# Fitting a minibinder to leucyl/phenylalanyl-tRNA--protein transferase

The binder covers a patch of leucyl/phenylalanyl-tRNA--protein transferase where strands expose leucine, isoleucine and tryptophan side chains. Around them lie the nonpolar N-terminal segment, a loop bearing aspartate and proline, and a glycine-glutamine-proline loop.

Target sequence: MMVPVLNPGDPFPPTTNALKDPDGLLAIGGDLSTDTLIRAYRLGIFPWFTQGQPILWWSPNPRLILYPKNLKISRSLRKILRKNTYHVTTNEAFISVVEKCGPKRHNENESWITDEMITAYEKLFGLGIAKSVETWLNGELVGGLYGVSMGGVFFGESMFSLAPDASKVALATYVDVLIKENVTLIDCQVYSAHLSSLGGEMVDRLIFEQMLTELIPALDTQEYKSIQL

Starting binder, 84 residues: MKIEEIIKRLAKKFTYYAKYYKELLKEAEKNGDDYKKVVKYAFKRYKNSKSRDAQIALVLLVIEMQQDPDYADIDFDKYDKEFN

All structures here are computed, and every statement about binding rests on a prediction for the interface, not on a measurement. Each round makes swaps in the parent sequence, the best binder so far.

## Round 1: lysine 13 to glutamine, tyrosine 17 to methionine, valine 59 to tyrosine, glutamine 67 to methionine

Predicted binding is far weaker than at the start, and no reliable pose emerges. In the parent, Tyr17 hydrogen-bonds to target Gln53, and Val59, on helix 4, rests against target Met1 and Val3. Losing that bond or crowding that patch could be responsible.

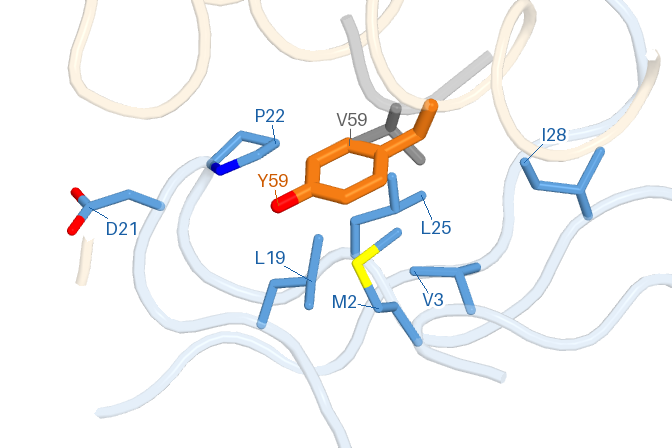
Valine 59 to tyrosine near target Val3 and Leu25, with the old side chain gray, the new one orange and target residues blue. The close-ups each come from a single predicted structure, whose polar contacts are dashed; some don't hold up in repeat predictions, and the text doesn't count them.

## Round 2: tyrosine 17 to phenylalanine, phenylalanine 43 to tryptophan, arginine 52 to glutamate, leucine 58 to phenylalanine

This variant scores far below the parent and cannot be placed with confidence. Binder Arg52 normally lies against target Pro22, Trp48 and Trp58. Aromatic faces generally suit arginine better than glutamate, though any of the four swaps may contribute.

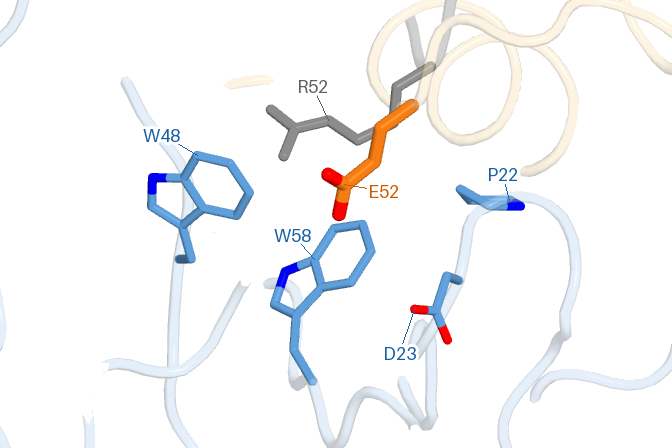
Arginine 52 to glutamate, overlaid on the earlier pose, near target Trp48 and Trp58.

## Round 3: phenylalanine 43 to glycine, aspartate 53 to glutamate

The modelled interface deteriorates sharply. Binder Phe43 only grazes target Met1, as binder Asp53 does target Gln53, and neither replacement holds a contact. Such small losses explain little; glycine may instead destabilize helix 3.

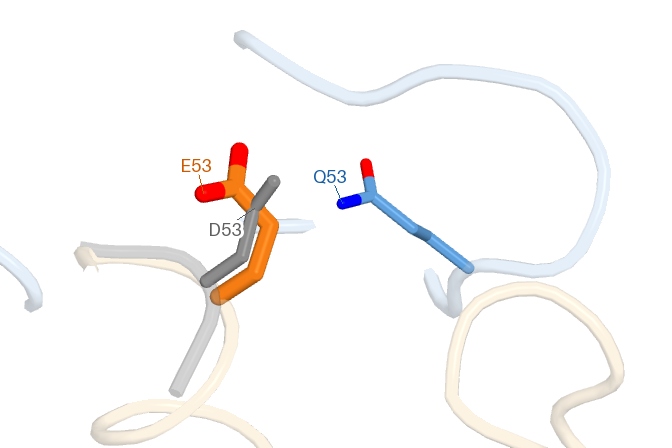
Aspartate 53 to glutamate beside target Gln53.

## Round 4: phenylalanine 14 to tyrosine, isoleucine 63 to valine

Predicted binding is stronger, and both swaps enter the parent sequence. The binder's loop residue 14 keeps a ring against target Pro54. On helix 4, Ile63's packing against target Val5 gives way to light contact with target Val3, Val5 and Ile28. These contacts do not readily explain the gain.

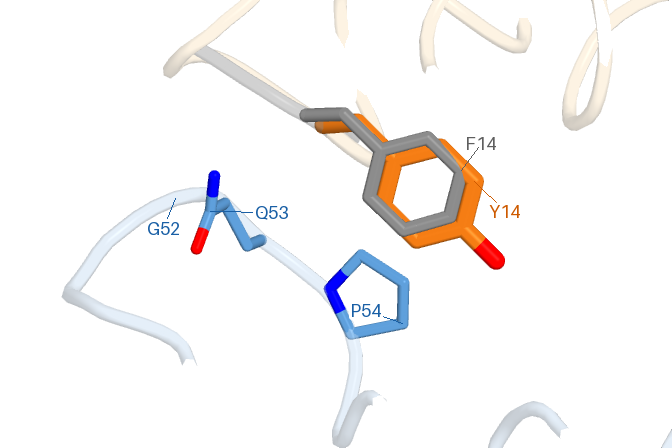
Phenylalanine 14 to tyrosine beside target Pro54.

## Round 5: alanine 11 to lysine, tyrosine 14 to phenylalanine

The variant scores level with the parent, which stays. Binder position 11 makes no lasting contact, and either ring at 14 meets target Pro54. The hydroxyl seems dispensable, hinting that Val63 matters more in round 4.

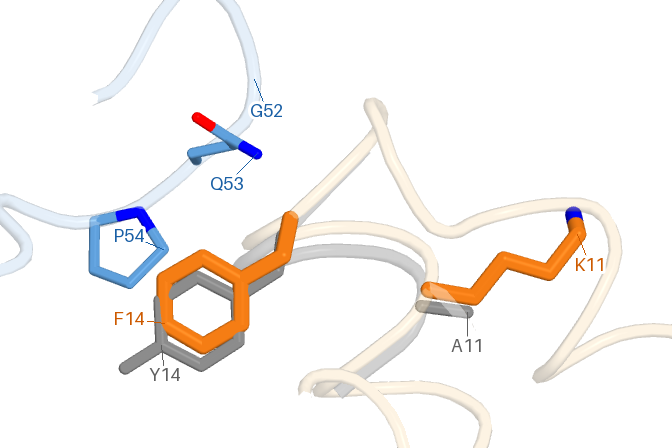
Tyrosine 14 to phenylalanine and alanine 11 to lysine, with target Pro54.

## Round 6: tyrosine 16 to threonine, arginine 52 to tyrosine, glutamine 55 to tyrosine, isoleucine 56 to valine

This is expected to be a much weaker binder. Thr16 keeps the backbone bond to target Gly52 but loses target Thr50, and Tyr52 misses target Trp48. Tyr55 leaves target Asp21 and Pro22 for the N-terminal segment, while Val56 trades target Trp58 for Ile28 and Leu56. The whole pose shifts, obscuring individual effects.

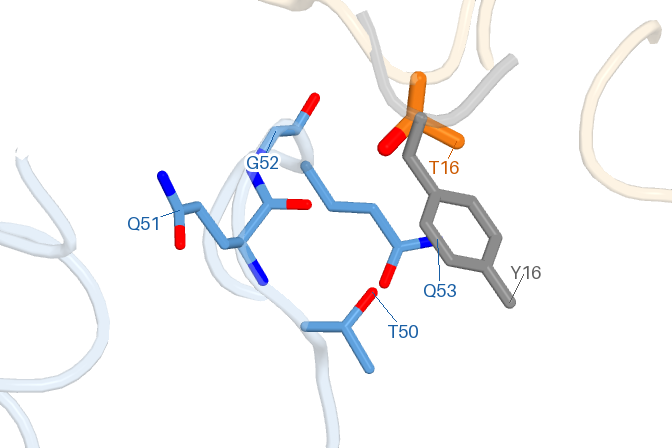
Tyrosine 16 to threonine beside target Thr50 through Gln53.

## Round 7: lysine 13 to glutamate, alanine 18 to lysine, tyrosine 21 to phenylalanine, valine 59 to isoleucine

Predicted binding is essentially unchanged, so the parent stands. Binder positions 13, 18 and 21 have little or no target contact. Ile59 keeps target Val3 and exchanges target Leu25 for Met1, suggesting room for one more carbon.

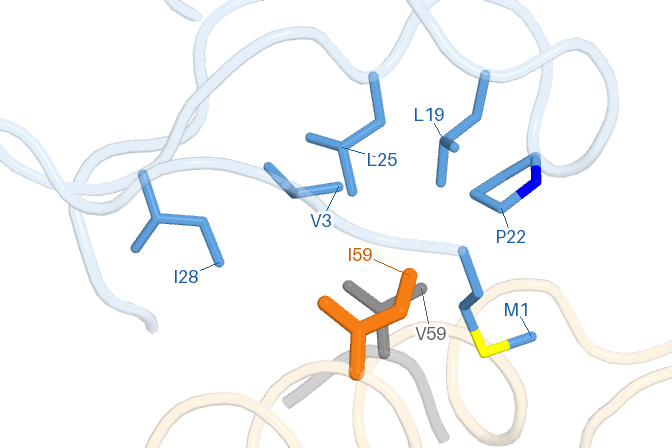
Valine 59 to isoleucine among target Met1, Val3 and Leu25.

## Round 8: tyrosine 14 to phenylalanine, tyrosine 16 to glutamate, glutamine 55 to methionine, leucine 58 to arginine

The design scores far below the parent. Met55 preserves packing with target Asp21 and Pro22, and Arg58 adds a salt bridge to that aspartate. Glu16, however, loses target Thr50, so new charge pairs may not compensate for the missing ring.

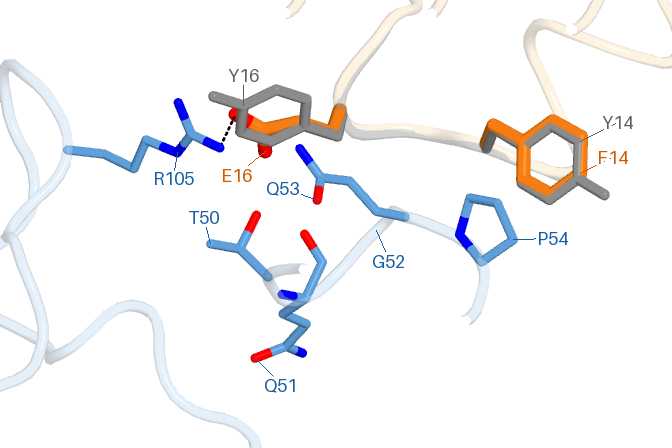
Tyrosine 16 to glutamate and tyrosine 14 to phenylalanine along target Thr50 through Pro54.

## Round 9: glutamine 55 to leucine, leucine 58 to tyrosine

Predicted binding is much weaker. Leu55 gives up target Asp21 and Pro22, and Tyr58 finds no stable partner. Binder Ile56 also loses target Trp58, and binder Val59 loses target Val3, suggesting that helix 4 sits less snugly.

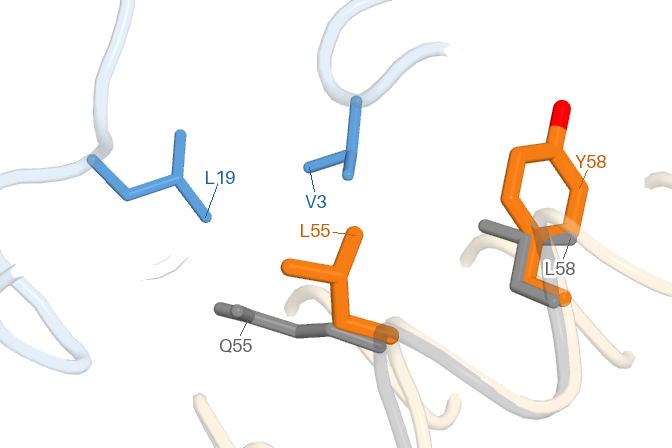
Glutamine 55 to leucine and leucine 58 to tyrosine near target Val3 and Leu19, with the old binder overlaid on the new pose.

## Round 10: asparagine 48 to lysine, valine 63 to threonine

The modelled interface holds about even, and neither swap is kept. Unlike the asparagine, Lys48 reaches target Asp21 from its loop, and both it and binder Lys47 form salt bridges there. Thr63, like valine, only brushes the target. Exposed salt bridges may barely repay the cost of displacing water.

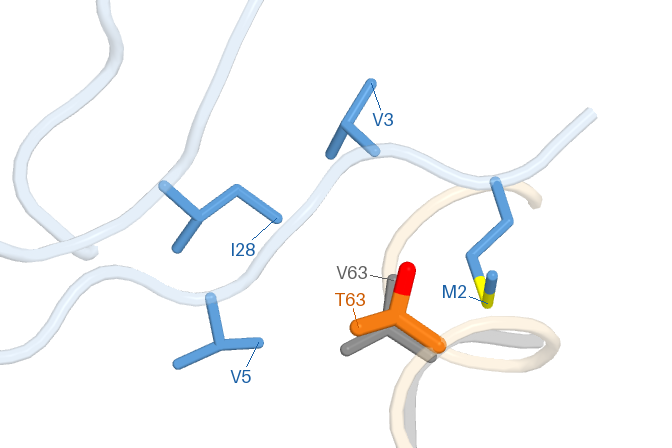
Valine 63 to threonine near target Met2, Val3, Val5 and Ile28.

## Round 11: tyrosine 14 to phenylalanine, threonine 15 to serine, lysine 47 to arginine, valine 63 to tyrosine

A weaker binder is expected. Ser15 retains the backbone bond to target Gly52, Arg47 meets target Met2, and Tyr63 reaches target Val5 and Asn7. Losses elsewhere may outweigh these gains: binder Arg52 leaves target Trp48, and binder Gln55 leaves target Asp21 and Pro22.

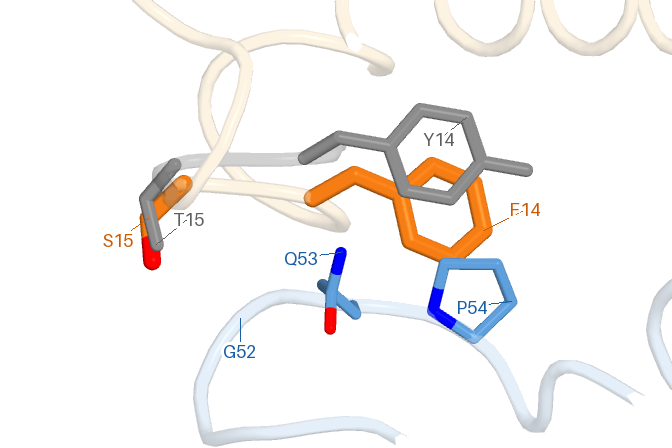
Tyrosine 14 to phenylalanine and threonine 15 to serine beside target Gly52 through Pro54.

## Round 12: lysine 13 to threonine, lysine 47 to histidine, valine 59 to tyrosine, leucine 60 to tyrosine

This combination scores far below the parent, with no dependable pose. The parent's Val59 nestles against target Val3 and Leu25, and its Leu60 against target Pro54. Tyrosines may be too bulky here, consistent with round 1.

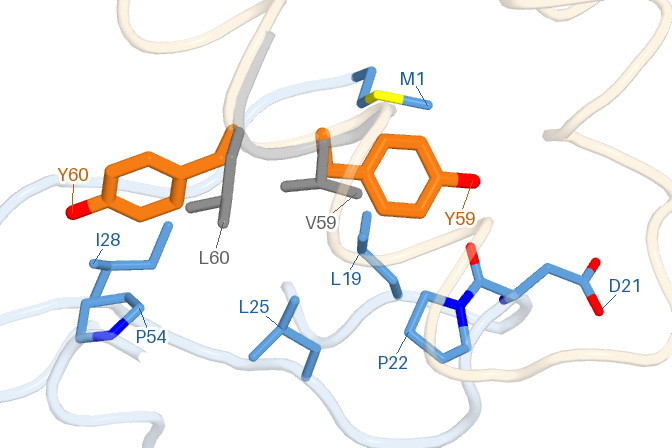
Valine 59 and leucine 60 to tyrosine, overlaid on the earlier pose, near target Leu25, Ile28 and Pro54.

## Round 13: leucine 58 to aspartate, valine 59 to isoleucine

Predicted binding hardly moves, and the parent remains. Either residue at binder position 58 only skims target Met1, which may explain why a charge is tolerated. Ile59 again meets target Met1 and Val3.

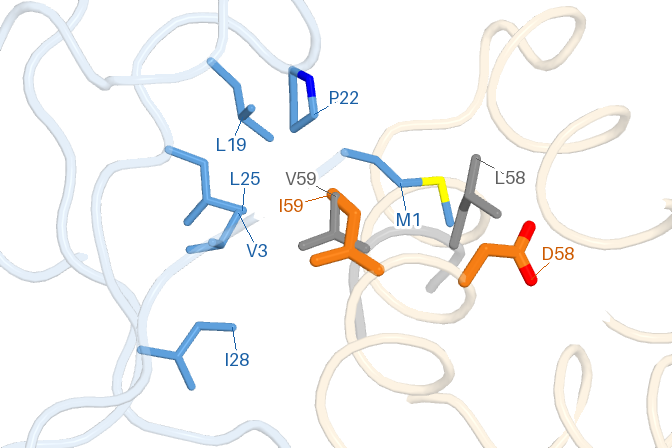
Valine 59 to isoleucine and leucine 58 to aspartate near target Met1 and Val3.

## Round 14: threonine 15 to asparagine, tyrosine 16 to histidine, glutamine 55 to lysine, aspartate 77 to valine

The modelled interface deteriorates greatly. Asn15 loses the backbone bond to target Gly52, His16 misses target Thr50, and Val77, on helix 5, drops the hydrogen bond to target Met1's backbone. A salt bridge from Lys55 to target Asp21 apparently cannot offset this.

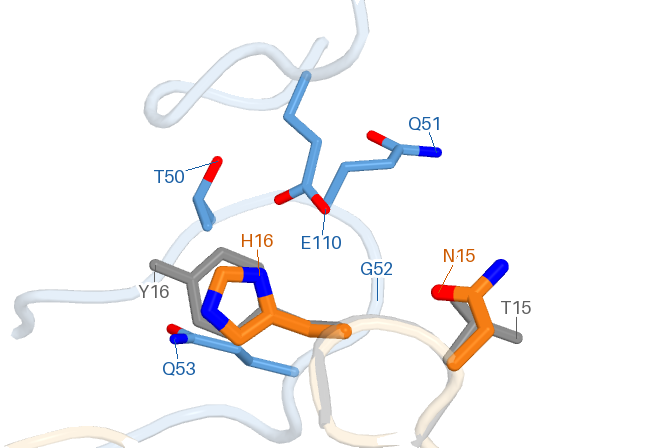
Tyrosine 16 to histidine and threonine 15 to asparagine beside target Thr50 through Gln53.

## Round 15: tyrosine 14 to phenylalanine, leucine 60 to arginine

Predicted binding is far weaker, and the binder's placement becomes uncertain. Since Phe14 is tolerated in round 5, Arg60 is the likely cause: it puts a long, charged side chain where leucine meets the target's nonpolar Pro54.

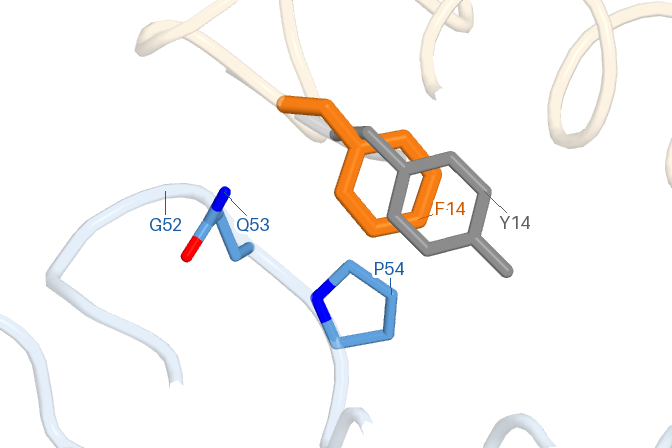
Tyrosine 14 to phenylalanine near target Gln53 and Pro54.

## Round 16: tyrosine 14 to phenylalanine, alanine 18 to glutamate

The variant scores on a par with the parent and is set aside. Phe14 still covers target Pro54, while position 18, on helix 2, stays off the interface. This further implicates Arg60 in round 15.

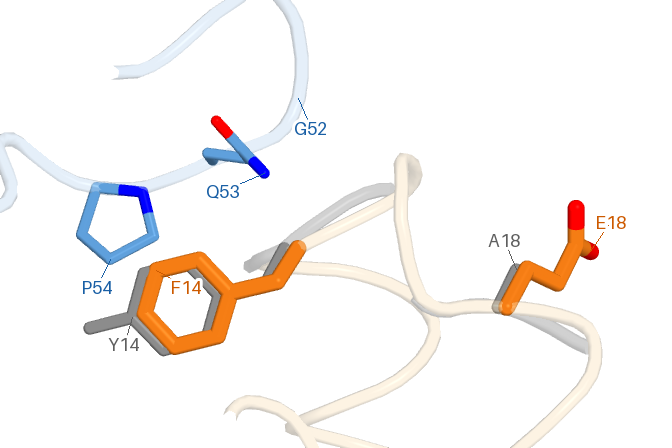
Tyrosine 14 to phenylalanine and alanine 18 to glutamate, with target Pro54.

## Round 17: asparagine 48 to lysine, isoleucine 56 to valine, valine 63 to threonine, glutamine 67 to leucine

The modelled interface improves, and all four swaps join the parent sequence. Val56 keeps target Trp58 and adds target Leu56. Binder Lys47 and Lys48 pair with target Asp21, Thr63 meets target Met2, and Leu67, like glutamine, grazes target Val5.

Lys48 and Thr63 together are neutral in round 10, so the gain probably needs Val56, Leu67 or both. Valine may seat helix 4 more closely, although round 6 shows that it guarantees nothing.

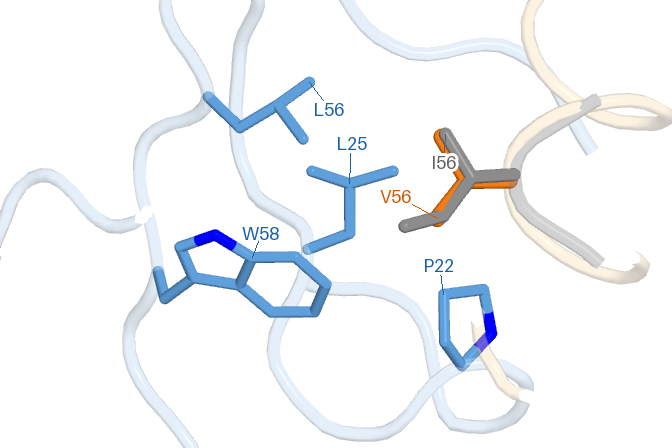
Isoleucine 56 to valine beside target Leu56 and Trp58.

## Round 18: leucine 60 to glutamate, glutamine 66 to aspartate

A much weaker binder is expected. Leu60 presses against target Ile28 and Pro54, which Glu60 scarcely reaches. Asp66 keeps target Met2, though binder Thr63 loses it. Together with round 15, this suggests that neither charge suits position 60.

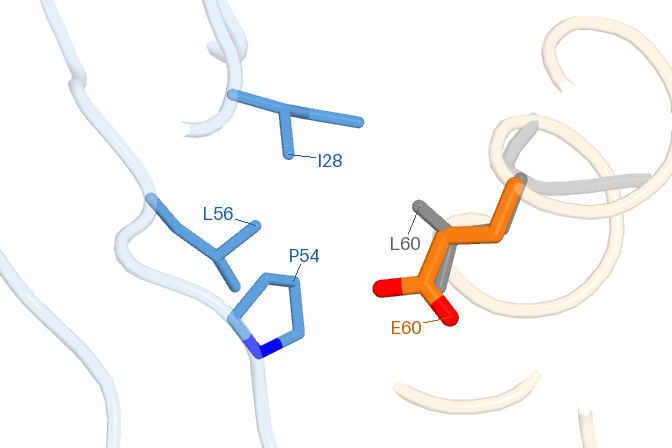
Leucine 60 to glutamate among target Ile28, Pro54 and Leu56.

## What this target wants

The best design by prediction is that of round 17, which also inherits Tyr14 from round 4.

Final sequence: MKIEEIIKRLAKKYTYYAKYYKELLKEAEKNGDDYKKVVKYAFKRYKKSKSRDAQVALVLLVTEMQLDPDYADIDFDKYDKEFN

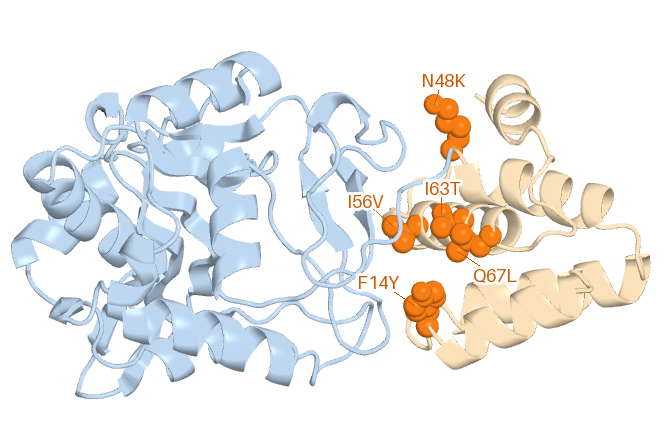
The final complex, with the target pale blue, the binder pale orange and side chains changed from the start as orange spheres.

The predictions favor modest aliphatic side chains along binder helix 4: valine at 56 against target Leu56 and Trp58, valine or isoleucine at 59 against target Val3, and leucine at 60 against target Ile28 and Pro54. Beside them, the best-scoring designs keep Arg52 on the target's tryptophans and Gln55 on target Asp21 and Pro22.

In the binder's loop, the models favor phenylalanine or tyrosine at 14, backbone bonds from 15 and 16 to target Gly52, Tyr16 reaching target Thr50, and Tyr17 bonding to target Gln53.

They disfavor charge at binder position 60 and, on evidence from combined swaps, tyrosine at 59, glycine at 43, and replacing Tyr16, Arg52 or Gln55. Salt bridges to target Asp21 can be accommodated, but show no sign of making up for lost packing.